The target was a helix-turn-helix transcriptional regulator from Larkinella, or possibly one domain of it.

Target sequence: MNPFQSVAVRDHTVLKLWGQIEQNIDNPDLSVTDLLESAAMSRTNLYRRLTAKTGMSATAFIRYVRLTKARDLLLDQTDLTISEIAFSVGFNSLSYFTKRFTEVFGVCPRRYQETHELKPLSEHPFKFLEHALKG

Starting nanobody (numbered sequentially, as is the target): QVQLQESGGGLVQAGGSLRLSCAASGRTSSIGFIAWFRQTPGKEREFVAAISVTSEFTLYADSVKGRLTISRGNAKNTVSLQMNVLKPDDTAVYYCAAIDIKGGGEIDYWGQGTQVTVSS

The two are predicted to dock like this:
Amino acid sequence: MNPFQSVAVRDHTVLKLWGQIEQNIDNPDLSVTDLLESAAMSRTNLYRRLTAKTGMSATAFIRYVRLTKARDLLLDQTDLTISEIAFSVGFNSLSYFTKRFTEVFGVCPRRYQETHELKPLSEHPFKFLEHALKG
Amino acid sequence: QVQLQESGGGLVQAGGSLRLSCAASGRTSSIGFIAWFRQTPGKEREFVAAISVTSEFTLYADSVKGRLTISRGNAKNTVSLQMNVLKPDDTAVYYCAAIDIKGGGEIDYWGQGTQVTVSS
Repeated sequence: MNPFQSVAVRDHTVLKLWGQIEQNIDNPDLSVTDLLESAAMSRTNLYRRLTAKTGMSATAFIRYVRLTKARDLLLDQTDLTISEIAFSVGFNSLSYFTKRFTEVFGVCPRRYQETHELKPLSEHPFKFLEHALKG
Repeated sequence: QVQLQESGGGLVQAGGSLRLSCAASGRTSSIGFIAWFRQTPGKEREFVAAISVTSEFTLYADSVKGRLTISRGNAKNTVSLQMNVLKPDDTAVYYCAAIDIKGGGEIDYWGQGTQVTVSS
């Protein structure tokens, strides 16, 4: 048994937080405080759990969830502009969205929309998230 | 106030396929994920797969990746687990679970389970 299986089975905080973010994804004002209230925990405890399980700060985790939704929308919502997609998942700036999307997925949003392919070159927190949630 | 109903279990020969279904009903507005776990006698429940109720985001245990596929059904809060190339080691009771985005700690809702038996 790898050391993360027992923890993941007993503590599904990451999935709870992921779901909270998804249900409020278009709200650019969604904050760490909102997550603390929903998770019923202290700021210190939330930070420790997120860092241990995902390697991300709370702000980075919110951004990652938003980028993951945008990735889906880029292929599913072909009638929307890339800017409209970025704003629909809570970004305030297309240039910032494009930068962060490219950092996580290895290709810019337009290229992904055209080719349906991501670059497998980026190591990113998603890999750690899978390990944190494996029972 | 969420009820989960699994279906689709049964006996199948090794190499075969099964499709499990889970339907969630009741007050589901705060459910963020629906997941599958499995359990053999004398062991803890093992995570199998999870899917977001609002997006296409999915997670899989390494032991099932490539053979099992979780997907949302056509009905709201219905998920399926397509199980291919089944092995005797996949024999277990499969539980559906619903993960509430509110509150802390443990998974809040479990189904009754459905038996999957894979014979040699």

All structures and effects on binding were predicted by computation, not determined by experiment.

## Mutant 1

For the Phe33Leu + Ser55Trp variant of the nanobody, the predicted verdict was a severely impaired binder. In CDR1, Phe33 had packed against target Leu15 and Trp18, while Ser55 in CDR2 had hydrogen-bonded to target Glu22. The mutant could not be placed reliably on the target. Leucine offers less surface than phenylalanine, and tryptophan may have overfilled a small polar site, but the two effects could not be separated. The starting sequence remained the working design.

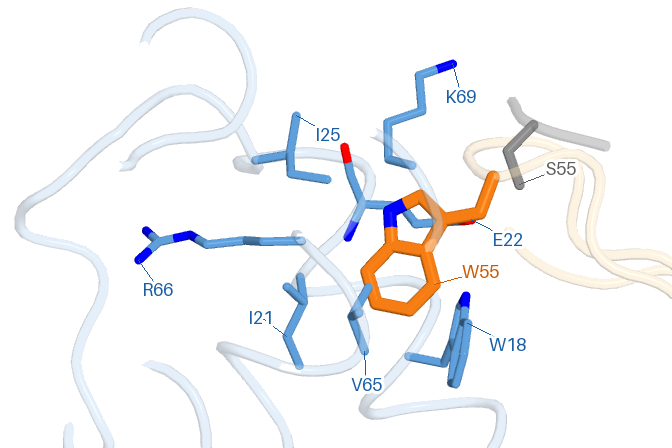
Ser55Trp laid onto the starting pose near target Trp18, Glu22 and Lys69, with the old side chain gray, the new one orange and target residues blue. Here and below, any dashes link polar atoms that lie close in one sampled model; the description keeps to bonds found in a majority of the models.

## Mutant 2

Ile31Thr + Ile101Tyr was evaluated for its effect on binding, and the computed call was unfavorable. Ile31 in CDR1 had only grazed target Gln23. Ile101 in CDR3 had lain against target Gly19, Gln20 and Gln23, with a backbone hydrogen bond to Gln20. The mutant's binding mode was uncertain, perhaps because a tyrosine ring was too large to sit so close to this helix. Neither substitution was kept.

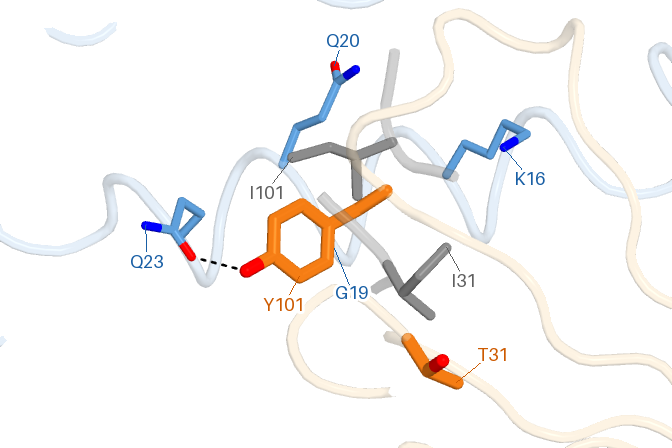
Ile31Thr and Ile101Tyr with target Lys16, Gly19, Gln20 and Gln23.

## Mutant 3

With Glu56Ser + Ile99Leu, the target was predicted to be held more tightly. Glu56 in CDR2 had brushed target Asp72, an acid beside an acid, whereas Ser56 hydrogen-bonded to it through both side chain and backbone. In CDR3, Leu99 retained the packing of Ile99 on target Leu15 and also reached target His12. Binder Glu106 gained a backbone bond to target Lys16. Relief of charge repulsion and a better-shaped aliphatic side chain may both have helped. This became the working design.

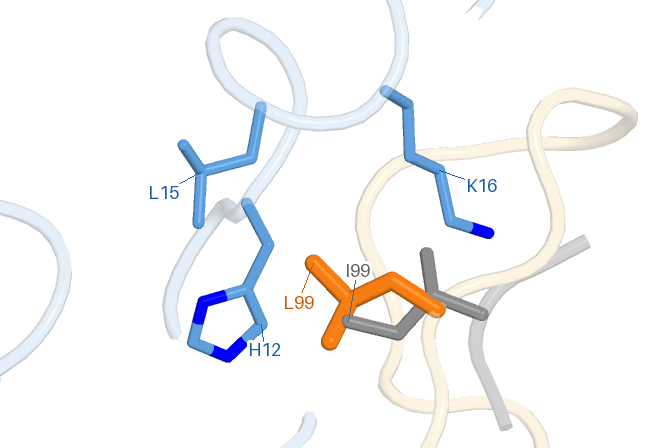
Ile99Leu with target His12, Leu15 and Lys16.

## Mutant 4

Val53Trp + Lys102Asn was neutral for predicted binding. Neither valine nor tryptophan at CDR2 position 53 made lasting contact with the target, so the extra bulk apparently went unused. Asn102 in CDR3 lost the backbone hydrogen bond that Lys102 had made to target Lys16, while binder Phe57 picked up target Thr68. The working design was unchanged.

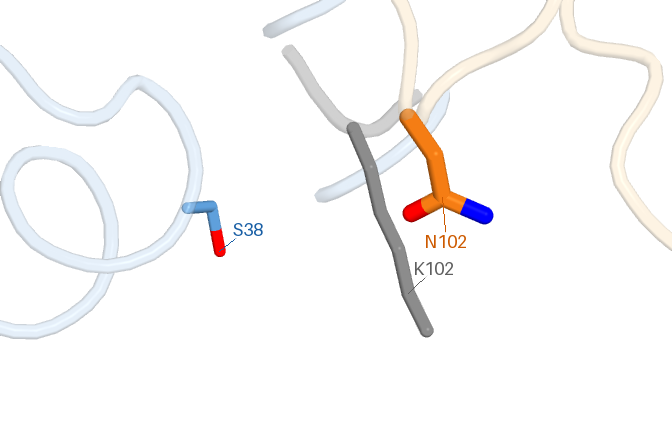
Lys102Asn with target Ser38.

## Mutant 5

The predicted verdict on Ala50Asp + Leu59Tyr was a greatly impaired binder. In CDR2, Ala50 had lightly touched target Leu15, and Leu59 had packed against target Glu130 and Leu133. No dependable complex emerged. A carboxylate beside a leucine would shed water without finding a partner, though the larger tyrosine could also have been responsible. Both substitutions were dropped.

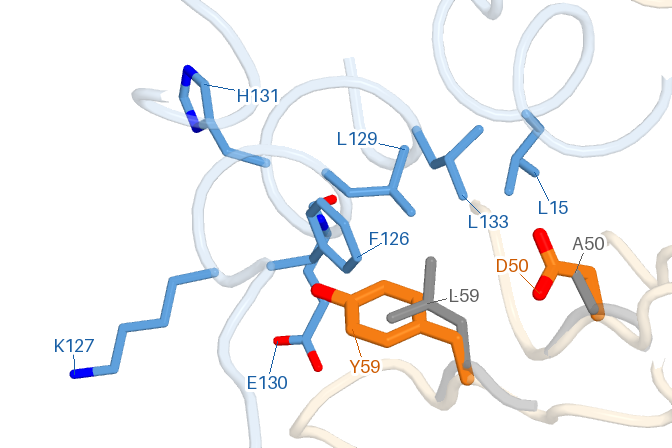
Ala50Asp and Leu59Tyr laid onto the earlier design's pose, with target Leu15, Phe126, Glu130 and Leu133.

## Mutant 6

Ala50Phe + Phe57Tyr received a strongly unfavorable computed call. Phe57 in CDR2 had rested on target Trp18 and Leu129, a nonpolar setting that might not accommodate a hydroxyl. The mutant's placement was again unreliable. Since both an acid and a hydrophobic ring at position 50 accompanied large losses, space beside target Leu15 may have been limited, although neither was tested alone. The mutant was discarded.

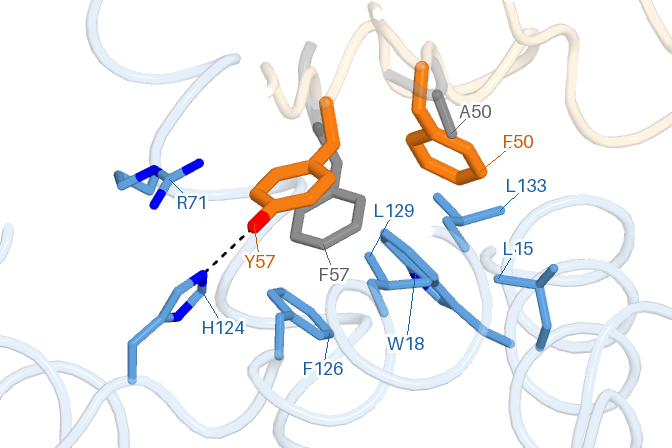
Ala50Phe and Phe57Tyr with target Leu15, Trp18, Phe126 and Leu129.

## Mutant 7

With Leu59Lys + Gly105Lys, the target was expected to be held far more weakly. Leu59 had supplied nonpolar packing, and Gly105 in CDR3 had shared a backbone-to-backbone hydrogen bond with target His12. The model found no convincing arrangement for the mutant. Lysine may have been a poor packing substitute at 59, or may have constrained a loop that relied on glycine's freedom at 105. Neither was adopted.

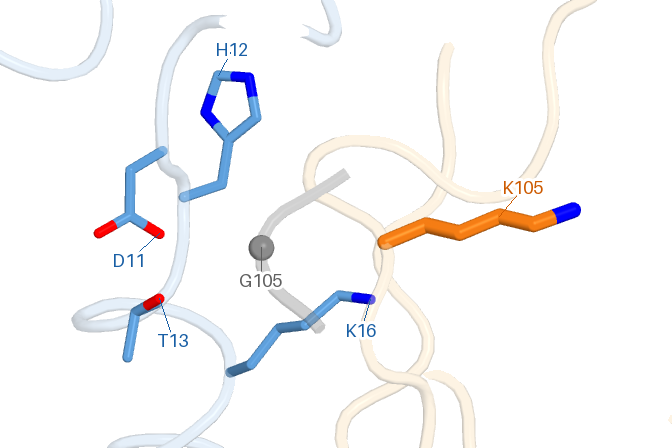
Gly105Lys laid onto the earlier design's pose, with target Asp11, His12, Thr13 and Lys16.

## Mutant 8

Ser30Asn + Thr54Gly was favorable for predicted binding. CDR1 position 30 merely skimmed target Gln23, both before and after. In CDR2, Thr54 had bonded to target Glu22 through its side chain and to target Lys69 through its backbone; Gly54 reached both through the backbone. Removing the side chain plausibly let the loop settle closer, though a contribution from Asn30 could not be excluded. Both substitutions entered the working design.

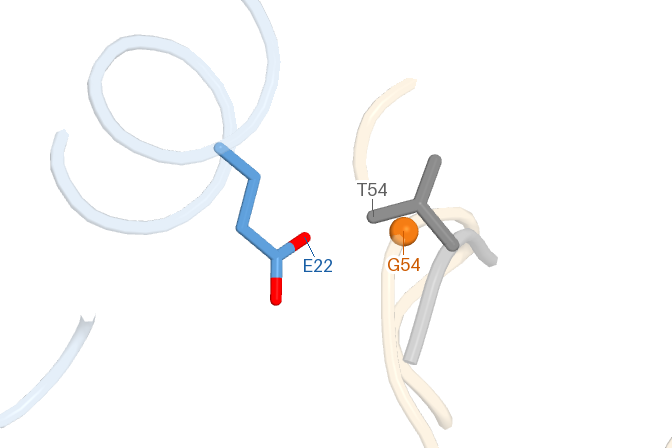
Thr54Gly with target Glu22.

## Mutant 9

For Ile101Ala + Lys102Asn, the predicted verdict was an equivalent binder. Ala101 still lay against target Gly19 and Gln20 and kept the backbone bond to Gln20, but no longer reached target Gln23. Asn102 gave up the backbone bond to target Lys16. The backbone bond to target Gln23 passed from binder Ser29 to Asn30, and binder Leu59 gained target Leu129. A methyl group thus seemed sufficient at 101, but the working design was retained.

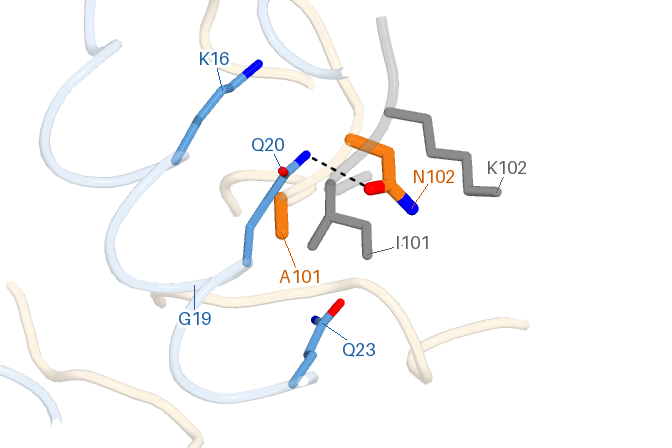
Ile101Ala and Lys102Asn with target Lys16, Gly19, Gln20 and Gln23.

## Mutant 10

The computed call on Ser55Arg + Ile101Val was strongly unfavorable. Despite its positive charge, Arg55 only brushed target Glu22 and Asp72, and the serine's hydrogen bond to Glu22 was gone. Binder Ser56 lost both bonds to target Asp72 and bonded to target Trp18 instead. Val101 kept the isoleucine's packing but not its backbone bond. Because alanine had been tolerated at 101, disruption of CDR2 by the long arginine was the likelier cause. The mutant was set aside.

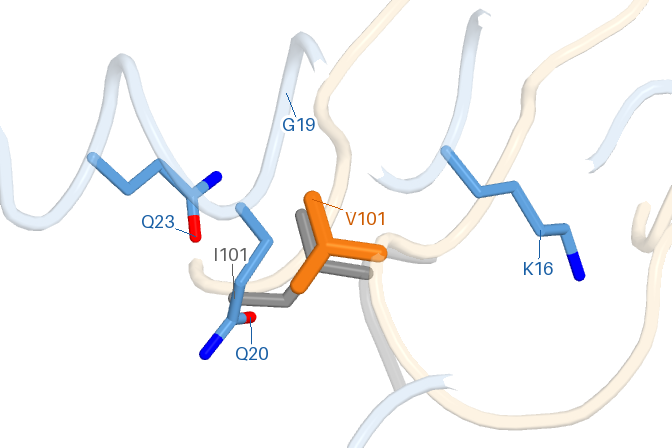
Ile101Val with target Lys16, Gly19, Gln20 and Gln23.

## Mutant 11

With Ile31Leu + Gly32Ala, a tighter hold on the target was predicted. In CDR1, Leu31 lost the isoleucine's faint contact with target Gln23. Gly32 had grazed target Gly19 and Glu22, whereas Ala32 grazed target Leu15, Lys16 and Gly19. The nanobody shifted, with Phe57 leaving target Leu129 and Leu59 leaving target Glu130 and Leu133. These contacts did not explain the gain, which may have come from the new seating as a whole. This became the working design.

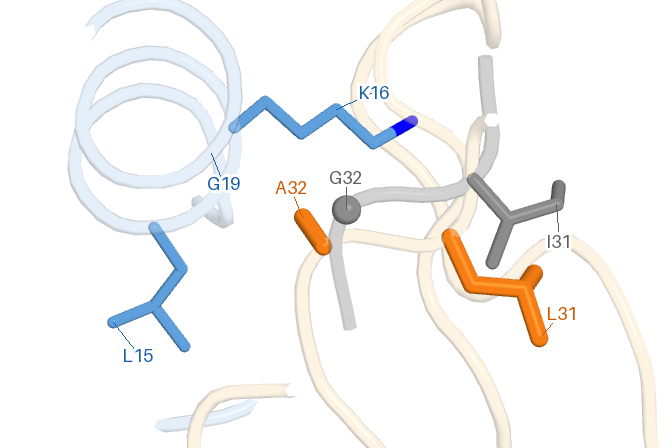
Ile31Leu and Gly32Ala with target Leu15, Lys16 and Gly19.

## Mutant 12

Ile101Ala + Glu106Asp was predicted to be neutral for binding. Ala101 again gave up packing on target Gln23, and it formed a backbone bond to target Gln20. Binder Asn30 and Leu31 replaced Ser29 in bonding to target Gln23. In CDR3, Asp106 preserved the backbone bond from Glu106 to target Lys16, suggesting that the length of the acid mattered little. Neither substitution was carried forward.

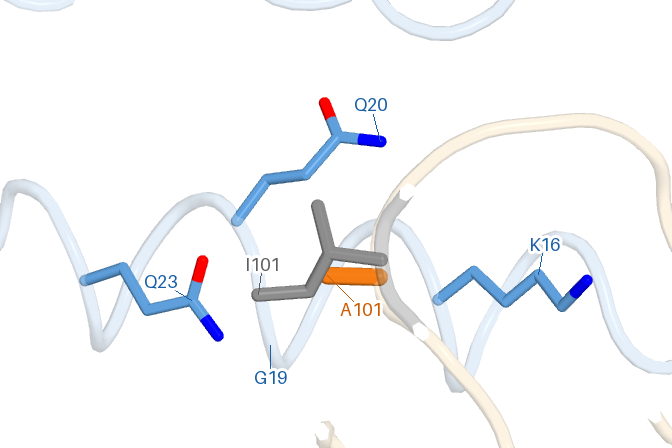
Ile101Ala with target Lys16, Gly19, Gln20 and Gln23.

## Mutant 13

The Ser56Gly + Glu106Thr variant was predicted to be an impaired binder. Ser56 had hydrogen-bonded to target Arg71 and Asp72, but Gly56 made only glancing contact with Arg71. Thr106 lost the backbone bond to target Lys16. The nanobody moved, taking Leu59 off target Leu15, while its Ser55 gained contacts with target Glu22, Thr68 and Lys69. These apparently did not make up for the lost polar anchors, and the working design stood.

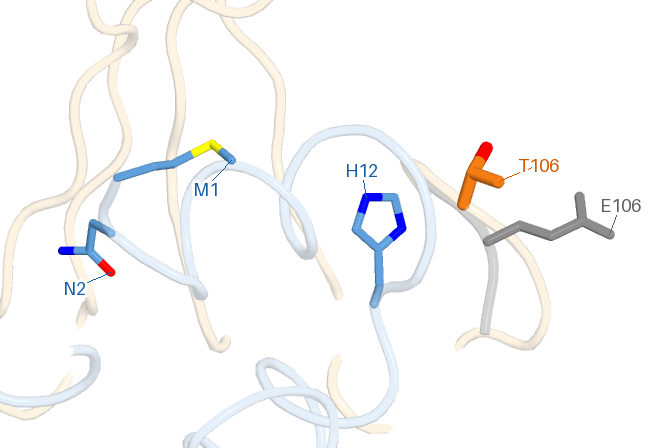
Glu106Thr with target Met1, Asn2 and His12.

## Mutant 14

Phe57Trp + Ile101Gly drew a strongly unfavorable computed call. In the working design, Phe57 nestled among target Trp18, Tyr64, Thr68 and Phe126; Trp57 reached only Trp18 and Thr68. Gly101 made a backbone bond to target Gln20 but had no side chain to pack. Binder Leu59 and Leu99 both lost target Leu15, despite gains elsewhere at target Gln5 and Gln23. An oversized ring, a looser CDR3 or both may have unseated the hydrophobic center. Neither substitution was kept.

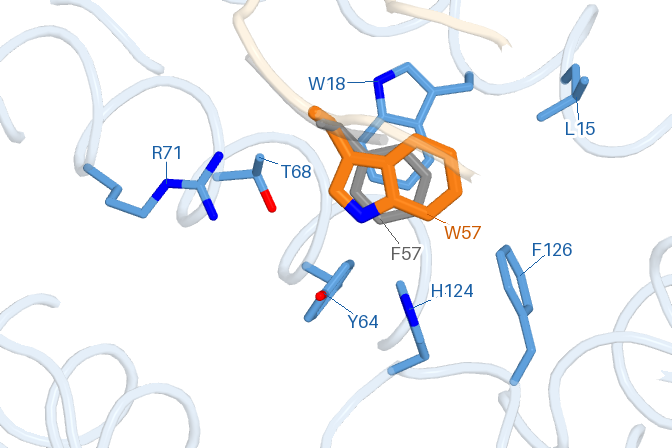
Phe57Trp with target Trp18, Tyr64, Thr68 and Phe126.

## Mutant 15

With Asn30Ile + Asp100Asn, the target was expected to be held about equally tightly. Ile30, like asparagine, scarcely met target Gln23. In CDR3, Asn100 lost the backbone bond that Asp100 had made to target Lys16. Framework Glu44 gained packing on target Val7 and a salt bridge to target Arg10, and binder Leu59 reached target Glu130, possibly offsetting that loss. The working design stayed as it was.

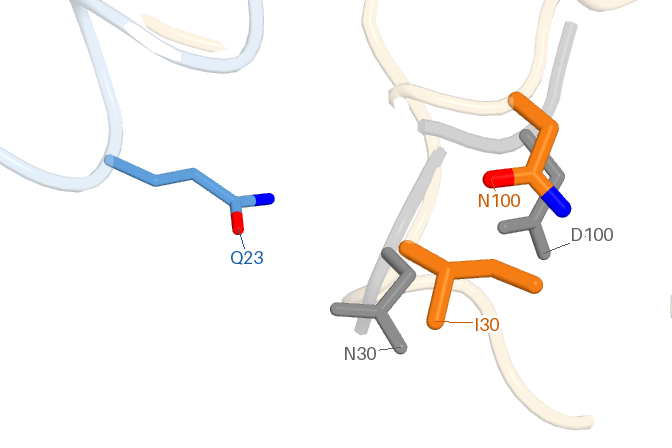
Asn30Ile and Asp100Asn with target Gln23.

## Mutant 16

Gly54Ser + Gly103Gln was unfavorable for predicted binding. Ser54 bonded to target Glu22 through its side chain and to target Lys69 through its backbone, as threonine had before glycine replaced it. In CDR3, Gln103 lost the glycine's backbone bond to target Lys16. Binder Leu59 gained target Glu130, but either loop may have needed glycine to present its backbone well. Both glycines were retained.

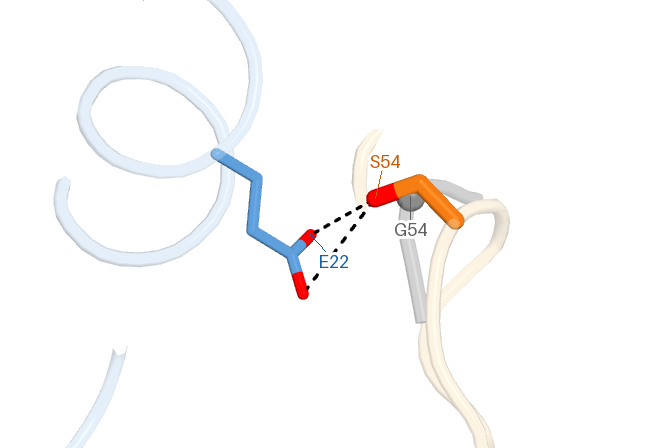
Gly54Ser with target Glu22.

## Mutant 17

For Ser56Phe + Gly105Asn, the predicted verdict was an impaired binder. Phe56 packed on target Asp72 and kept the backbone bond to it, but could not replace the hydroxyl's bonds to target Arg71 and Asp72. Asn105 turned the glycine's light contacts into a backbone bond to target His12 and a side-chain bond to target Thr13, and binder Ser55 gained contacts with target Glu22 and Lys69. Losing the serine probably outweighed these gains, although asparagine may also have strained CDR3. The mutant was not adopted.

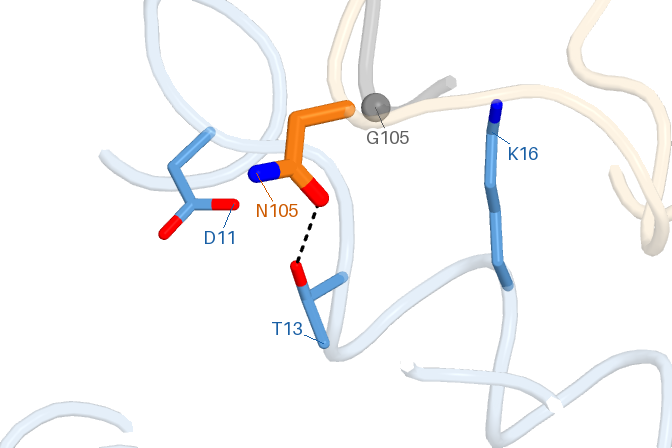
Gly105Asn with target Asp11, Thr13 and Lys16.

## The resulting design

The best design was mutant 11, carrying Ser30Asn + Ile31Leu + Gly32Ala + Thr54Gly + Glu56Ser + Ile99Leu. Its interface was modelled with confidence, and its predicted binding was far better than that of the starting nanobody.

Final sequence: QVQLQESGGGLVQAGGSLRLSCAASGRTSNLAFIAWFRQTPGKEREFVAAISVGSSFTLYADSVKGRLTISRGNAKNTVSLQMNVLKPDDTAVYYCAALDIKGGGEIDYWGQGTQVTVSS

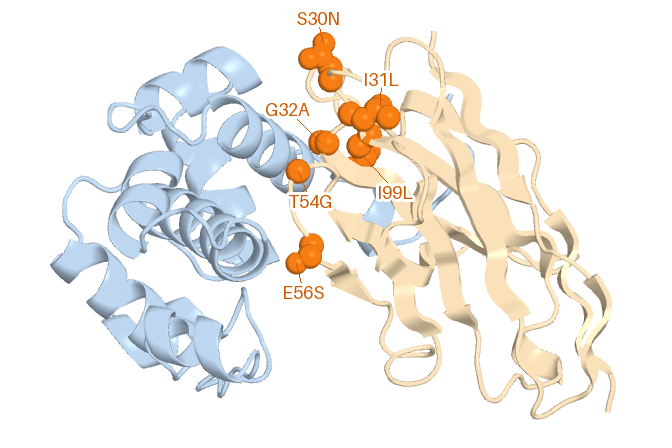
The whole final complex, with the target pale blue, the binder pale orange and side chains that differ from the start as orange spheres.

## What the target wanted

The predictions favored a closely fitted hydrophobic center. Binder Phe33, Leu59 and Leu99 covered target Leu15, and Phe57 sat among target Trp18, Tyr64, Thr68 and Phe126. Binder Leu99 and Ile107 packed on target His12, while framework Phe37 and Trp110 met target Phe4.

In CDR2, they favored small residues: serines at 52 and 55 and glycine at 54 for target Glu22, and serine at 56 for target Arg71 and Asp72. In CDR3, target Lys16 was held by the backbones of Asp100, Gly103 and Glu106 and by a salt bridge from Asp108. Position 101 accepted isoleucine or alanine against target Gly19 and Gln20, and positions 30, 53 and 102 appeared permissive.

Because substitutions came in pairs, the warnings were inferences. The predictions argued against bulk at binder positions 50 and 55, tyrosine or tryptophan at 57, tyrosine or lysine at 59, losing the hydroxyl at 56, and replacing the glycines at 54, 103 and 105.